# Tuning a nanobody against a STAS domain

The target is a STAS domain-containing protein from Actinomycetes: MTAEPMTAMLELPQLSGGRRRAAALVDAGHLPEDLSDASVTIDARQLLAGTESFADELVKILLLDRKAETLNVINVSDDFALFLEQAAKTHSVSRRLVVDRF

The starting binder is a nanobody: QVQLVESGGGLVQAGGSLRLSCAASGATDIIDAMTWFRQAPGKEREFVAAVVLEDGSATYLPSVKGRFTISRDNAKNTVYLQMSSLKPEDTAVYYCGGPTVNSDPITGNVDYWGQGTQVTVSS

Computed backbone of the complex, before any changes:
């Protein structure tokens, strides 16, 4: 198979805080409402301040609501990686989260 | 449609403290954070601090970390900047900013600004 399923790319803003901002990020990415055949990659290289609520909402929207096969987060600090991993555990989707720390 | 009004600026001796306030009014539900920037004479406006209104998380310019504290009172639609151990290099006009969810306030992309309040730290 040479064709890949859809892969979407988003970049975290420098202030990734609060659930409303997480929802806005996903909306600005123009992603399909159904991502069940897609992998989503998020680049955290610009992140300066991230919150637990932002991470939780991001995981909920992408892995639970839109059902992405995999959420990959790259260039992420230890602190925000822990928030993402905790959110994935809380929502029982840890196997679909991949975090690649600096 | 959002108005931001700063207060609390003034003249203070080095080592002293000031508390700035920024009161928001109007359609305040469209802003999700509040920020402080400052601009000294002959310098670019620089980020000082931000607080996420939903959960109170804060971030700071490294040179003020440990000396300045940003906080919020959502019932009053007000944020505060408590400044301690003030130095002459903290002298600037301090501006309150109200970003919306689509702006990135740390880089100064802020939808609403206050008028500014002068802080002067004398040695």
């Amino acid at each position: 198979m040479t064709a890949e399923p859809m892969t979407a790319m988003l970049e975290l803003p420098q202030l990734s805080g609060g659930r409303r901002r997480a929802a806005a990020l996903v909306d600005a990415g123009h992603l399909p409402e159904d991502l069940s055949d897609a992998s989503v990659t998020i680049d955290a290289r610009q992140l300066l301040a991230g919150t637990e609520s932002f991470a939780d909402e991001l995981v909920k929207i992408l892995l639970l609501d839109r059902k992405a096969e995999t959420l990959n987060v790259i260039n992420v600090s230890d602190d925000f990686a822990l928030f993402l991993e905790q959110a994935a555990k809380t929502h029982s989707v840890s196997r679909r989260l991949v975090v690649d720390r600096f | 449609q959002v108005q931001l009004v700063e207060s609390g600026g003034g003249l203070v001796q080095a080592g002293g403290s000031l508390r700035l306030s920024c009161a928001a009014s109007g359609a305040t539900d469209i802003i999700d954070a509040m920020t402080w920037f400052r601009q000294a004479p002959g310098k670019e406006r620089e980020f000082v601090a931000a607080v996420v209104l939903e959960d109170g998380s804060a971030t700071y310019l490294p040179s003020v970390k440990g000396r300045f504290t940003i906080s919020r009172d959502n019932a009053k639609n007000t944020v505060y900047l408590q400044m301690s151990s003030l130095k002459p290099e903290d002298t600037a006009v301090y501006y309150c900013g109200g970003p919306t969810v689509n702006s990135d306030p740390i880089t100064g992309n802020v939808d609403y600004w206050g008028q500014g309040t002068q802080v002067t730290v004398s040695s």

The site includes a target loop (P13, Q14, L15, G17, G18), an arginine-rich helical stretch (R19, R20, R21, A24) and a neighboring patch (L48, A49, T51, S53). Numbering is sequential along each chain, and residues below belong to the binder unless marked as the target's. All structures and binding effects here are computed predictions, not experimental findings.

## 1. T59L

Does T59L make a stronger binder or a weaker one? Neither; predicted binding is about equal. In CDR2, T59 rests against target A49, and leucine also reaches target L48. However, D104 loses its contacts with target Q14, perhaps canceling the gain. The starting design remains the current lead.

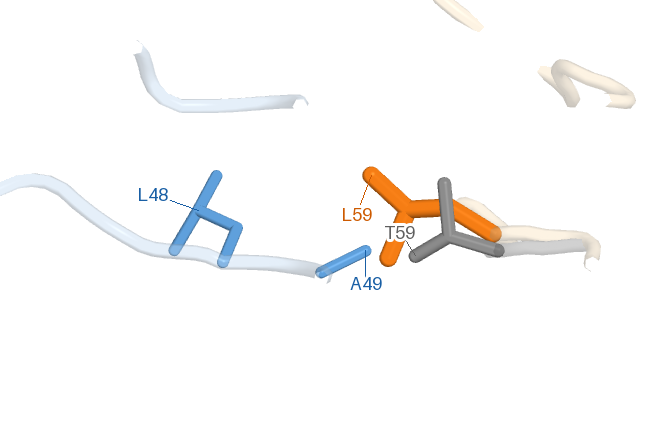
T59L beside target L48 and A49, with the old side chain gray, the new one orange and target residues blue. In every panel, a dashed line is a polar contact in that particular model; the text goes by what most predictions agree on, which may be fewer bonds.

## 2. N102Y

Is binding gained or reduced with N102Y? Neither; the prediction hardly moves. The larger ring turns a glancing CDR3 contact with target A24 into real packing, but the substitution is not adopted on its own.

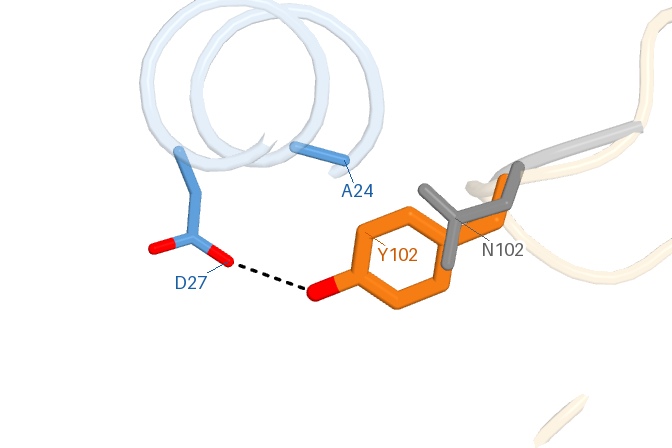
N102Y near target A24 and D27.

## 3. D29E, I30W, E54Y

How do D29E, I30W and E54Y change binding? They sharply erode predicted binding, and no reliable pose emerges. In CDR1, the backbone of D29 hydrogen-bonds to target R20, which I30 grazes. In CDR2, E54 forms a salt bridge with target R19 that tyrosine cannot make, one possible cause among three changes.

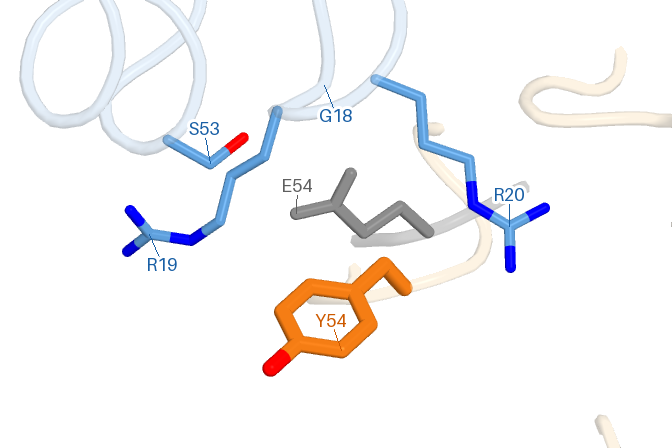
E54Y with target G18, R19, R20 and S53.

## 4. D29W, P99W, I106W

Should the combination of D29W, P99W and I106W be avoided? Yes, predicted binding drops. W29 holds no lasting contact, W99 meets target L15, and position 106 trades target Q14, L15 and L48 for L10, E11, L25 and A28. The binder shifts, possibly to fit the added bulk, and E54 loses its packing against target G18 and R19.

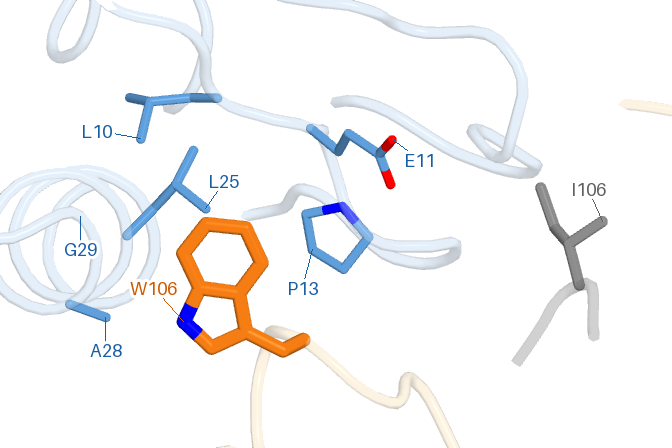
I106W near target L10, E11, L25 and A28, with the old binder laid onto the new pose.

## 5. V52E, V101E, I106T

Do V52E, V101E and I106T raise binding? They don't; predicted binding falls steeply, with no dependable pose. In the current lead, V52 lies against target L15 and G17, V101 against target R20, R21 and A24, and I106 against target Q14, L15 and L48. Polar replacements probably pay too much for shedding water, even near arginines.

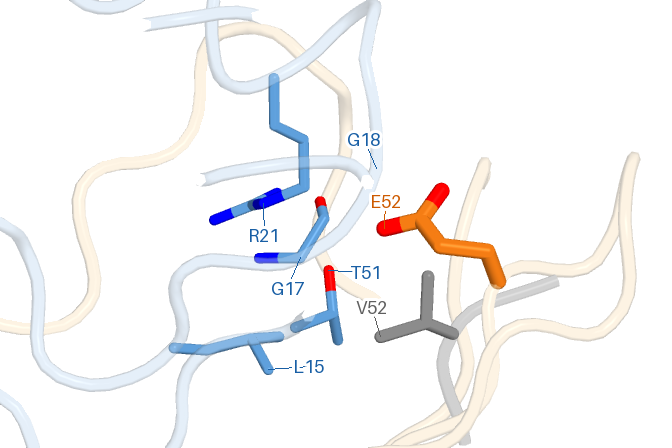
V52E among target L15, G17, G18, R21 and T51.

## 6. D32E, S103P, D104Y

Is the variant with D32E, S103P and D104Y stronger or weaker than the current lead? Much weaker in the prediction, and its placement is uncertain. Target R21 normally has a salt bridge with D32 and a hydrogen bond to the backbone of S103, while D104 bonds to the backbone of target Q14. A longer acid, a rigid proline or a bulky ring could each upset this network.

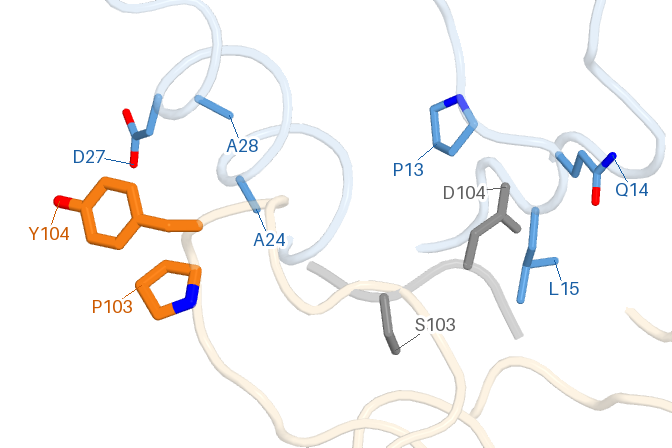
D104Y and S103P, laid onto the earlier pose, near target P13, Q14, L15 and A24.

## 7. A33Q, P99H

Is binding gained or reduced with A33Q and P99H? Reduced, as modelled. A33 only brushes target L15, whereas Q33 bonds to the backbone of target G17; H99 remains marginal. The binder moves, gaining some packing but losing hydrogen bonds from D29 and E54, apparently a poor exchange.

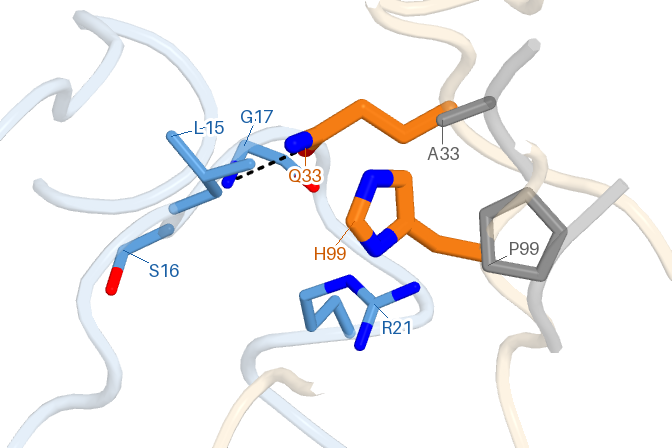
A33Q and P99H with target L15, S16, G17 and R21.

## 8. P99I

What does P99I do to binding? It erodes predicted binding and leaves the pose unresolved. P99 scarcely reaches target R21, so contacts do not explain the loss. A larger, branched side chain may disturb the base of CDR3.

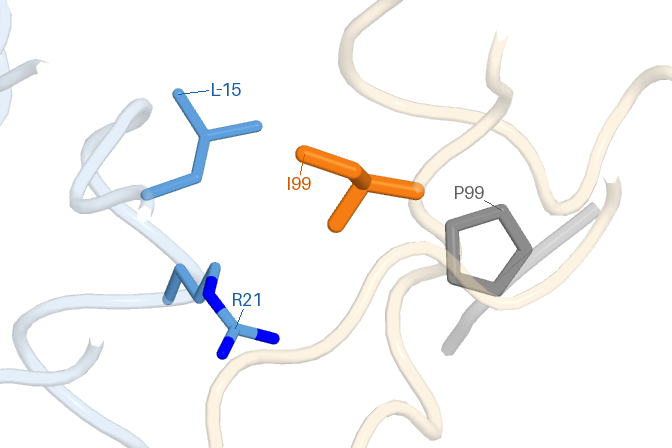
P99I near target L15 and R21.

## 9. D29R, D32A

Should D29R with D32A be avoided? Yes, predicted binding drops sharply, and the binder cannot be placed with confidence. Alanine removes the salt bridge to target R21, while arginine adds positive charge near target R20. Both plausibly suit this basic helix poorly, though neither is tested alone.

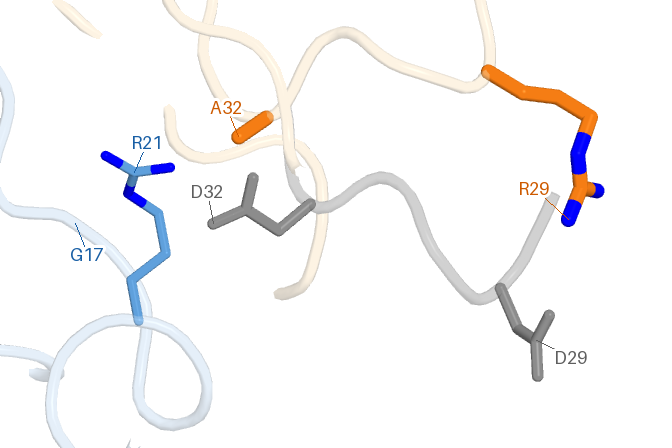
D32A and D29R with target G17 and R21.

## 10. N102Y, I106L

Do N102Y and I106L raise binding? They do, in the prediction, and both enter the current lead. Y102 settles against target A24, L106 keeps isoleucine's contacts with target Q14, L15 and L48, and T107 now meets target Q14. Since N102Y alone is neutral, leucine's shape probably matters, by itself or together with the tyrosine.

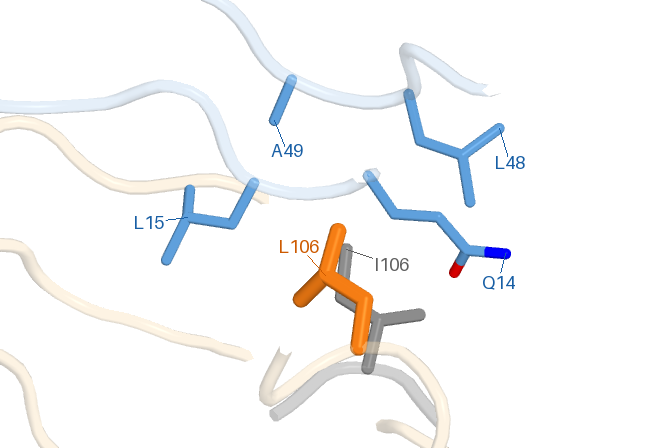
I106L with target Q14, L15, L48 and A49.

## 11. I31V, D104N

Do I31V and D104N give a stronger binder or a weaker one? A far weaker one is predicted, with no trustworthy pose. I31 merely skims target R20, but D104 hydrogen-bonds to the backbone of target Q14 and L15. Asparagine swaps an accepting oxygen for a donor, making it the likelier culprit, although I31V is not excluded.

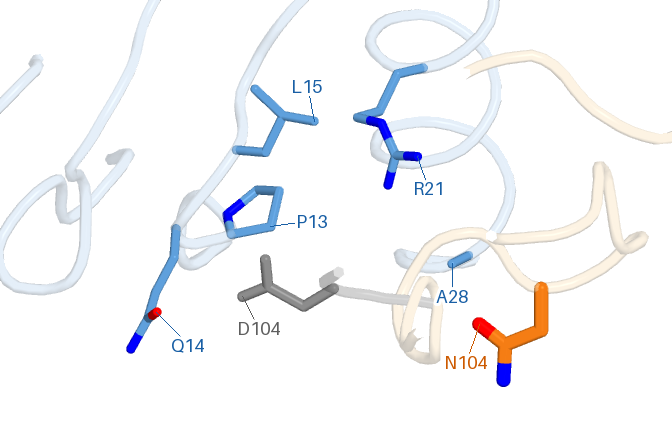
D104N, laid onto the earlier pose, near target P13, Q14 and L15.

## 12. D29H, Y102F

Is binding gained or reduced with D29H and Y102F? Neither; modelled binding is essentially unchanged, and the current lead stays. H29 keeps the bond to target R20, which uses the binder's backbone. F102 loses steady contact with target A24, suggesting that this packing contributes little.

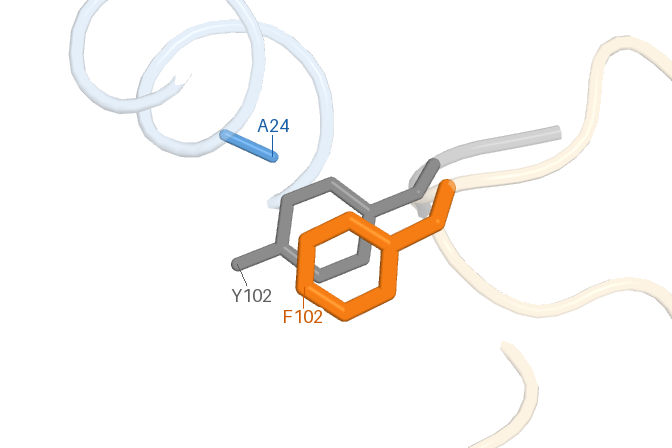
Y102F beside target A24.

## 13. T59I, T100V, T107Y

How do T59I, T100V and T107Y affect binding? They severely erode predicted binding, leaving no clear pose. T59 and T107 touch target A49 and Q14 respectively, and the backbone of T100 bonds to target R21. Crowding or a changed loop shape could be responsible, but the three effects cannot be separated.

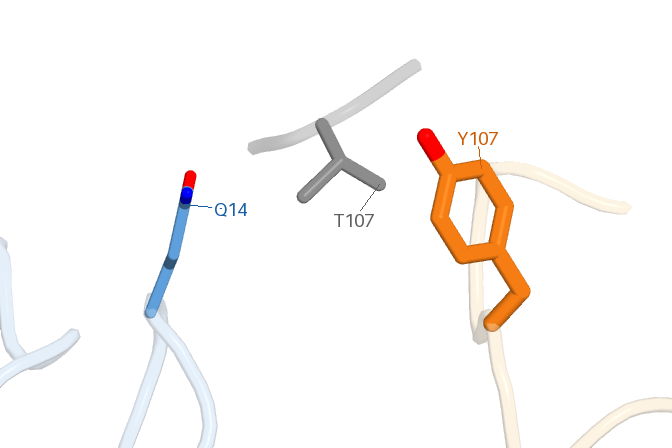
T107Y, laid onto the earlier pose, beside target Q14.

## 14. T107N

Should T107N be avoided? No, it boosts predicted binding and joins the current lead. Asparagine touches target Q14 less than threonine does, so contacts do not account for the gain. It may better suit the bend of CDR3.

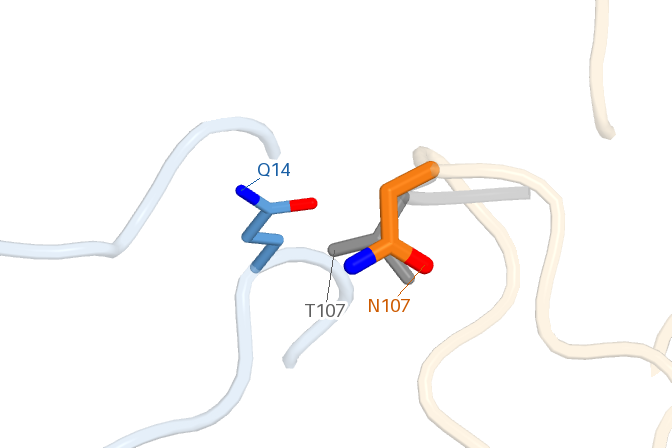
T107N beside target Q14.

## 15. D29Y, P99K

Do D29Y and P99K raise binding? They don't; they are predicted to lower it greatly. Y29 loses the bond to target R20, and K99 brings a positive charge near target R21, where repulsion is plausible. The binder shifts, and D104 lets go of target P13 and Q14.

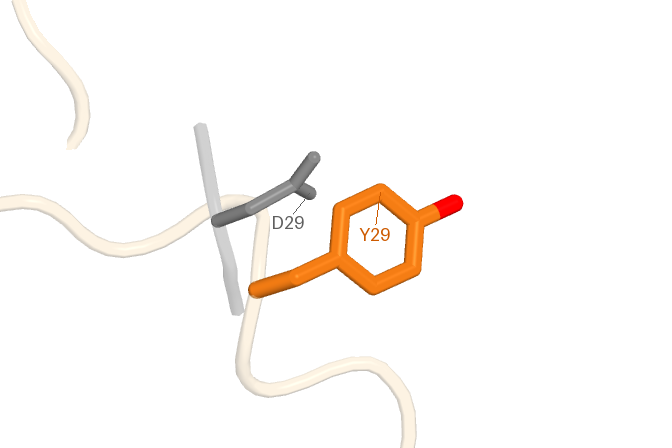
D29Y, with no target residue near enough to draw.

## 16. A33S, D55E, P99A

Is the variant with A33S, D55E and P99A stronger or weaker? Stronger, as predicted, and it becomes the current lead. S33 adds a hydrogen bond to target R21. The longer E55 keeps aspartate's bond to target S53 and adds bonds to target T51 and the G18 backbone. A99, like proline, hardly meets target R21. Elsewhere, D29 loses its bond to target R20 while E54 gains one. The richer network may explain the gain, but no single substitution can claim it.

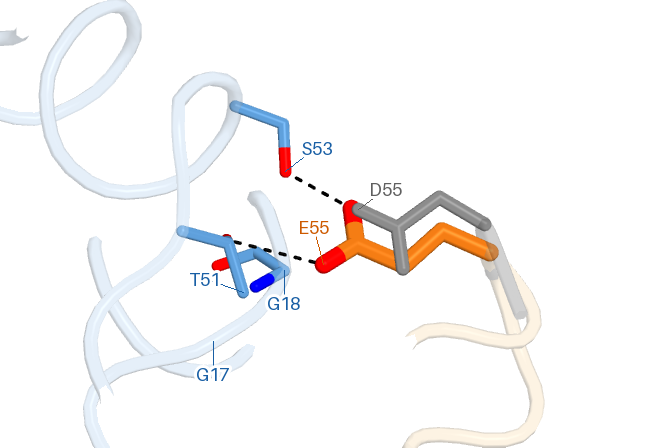
D55E with target G17, G18, T51 and S53.

## 17. L106T

Is binding gained or reduced with L106T? Greatly reduced, according to the prediction. Threonine makes a hydrogen bond to target Q14 but gives up leucine's packing against target Q14, L15 and L48. Since this is the only change, nonpolar contact here appears worth much more than the new bond.

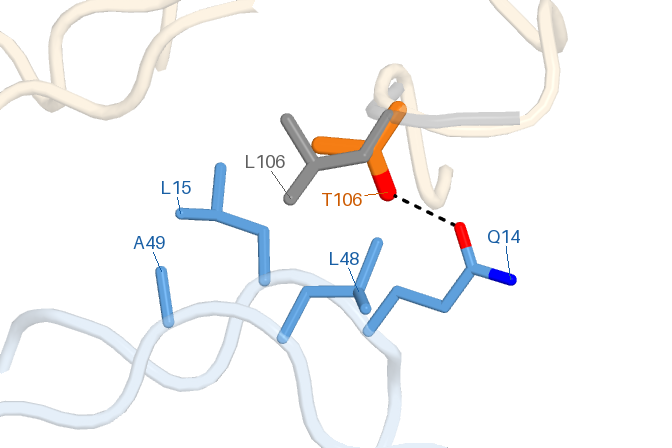
L106T with target Q14, L15, L48 and A49.

## What this target wants

The best design comes from trial 16 and is predicted to bind far better than the start. It carries A33S, D55E, P99A, N102Y, I106L and T107N: QVQLVESGGGLVQAGGSLRLSCAASGATDIIDSMTWFRQAPGKEREFVAAVVLEEGSATYLPSVKGRFTISRDNAKNTVYLQMSSLKPEDTAVYYCGGATVYSDPLNGNVDYWGQGTQVTVSS

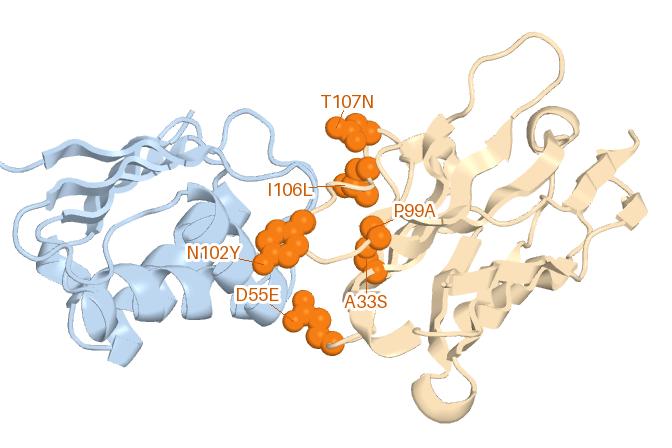
The final complex, with the target pale blue, the binder pale orange and substituted side chains as orange spheres.

The predictions favor aliphatic packing: L106 against target L15 and L48, V52 and P105 against target L15, and V101 along the helix. Position 106 has the clearest evidence, with leucine strongly preferred to threonine.

Around this packing, they favor acids and small hydrogen-bonding groups. D32, S33 and the backbones of T100 and S103 hold target R21. D104 bonds to the target backbone at Q14 and L15, E54 does so at R19 and R20, and E55 links target G18, T51 and S53. Alanine suits position 99 and asparagine 107, while 102 tolerates several side chains.

The predictions disfavor larger residues at 99 and, on the evidence of combined substitutions only, removing the acids at 32, 54 or 104 or charging the valines at 52 and 101. They also caution against new contacts that displace the binder from those it already makes.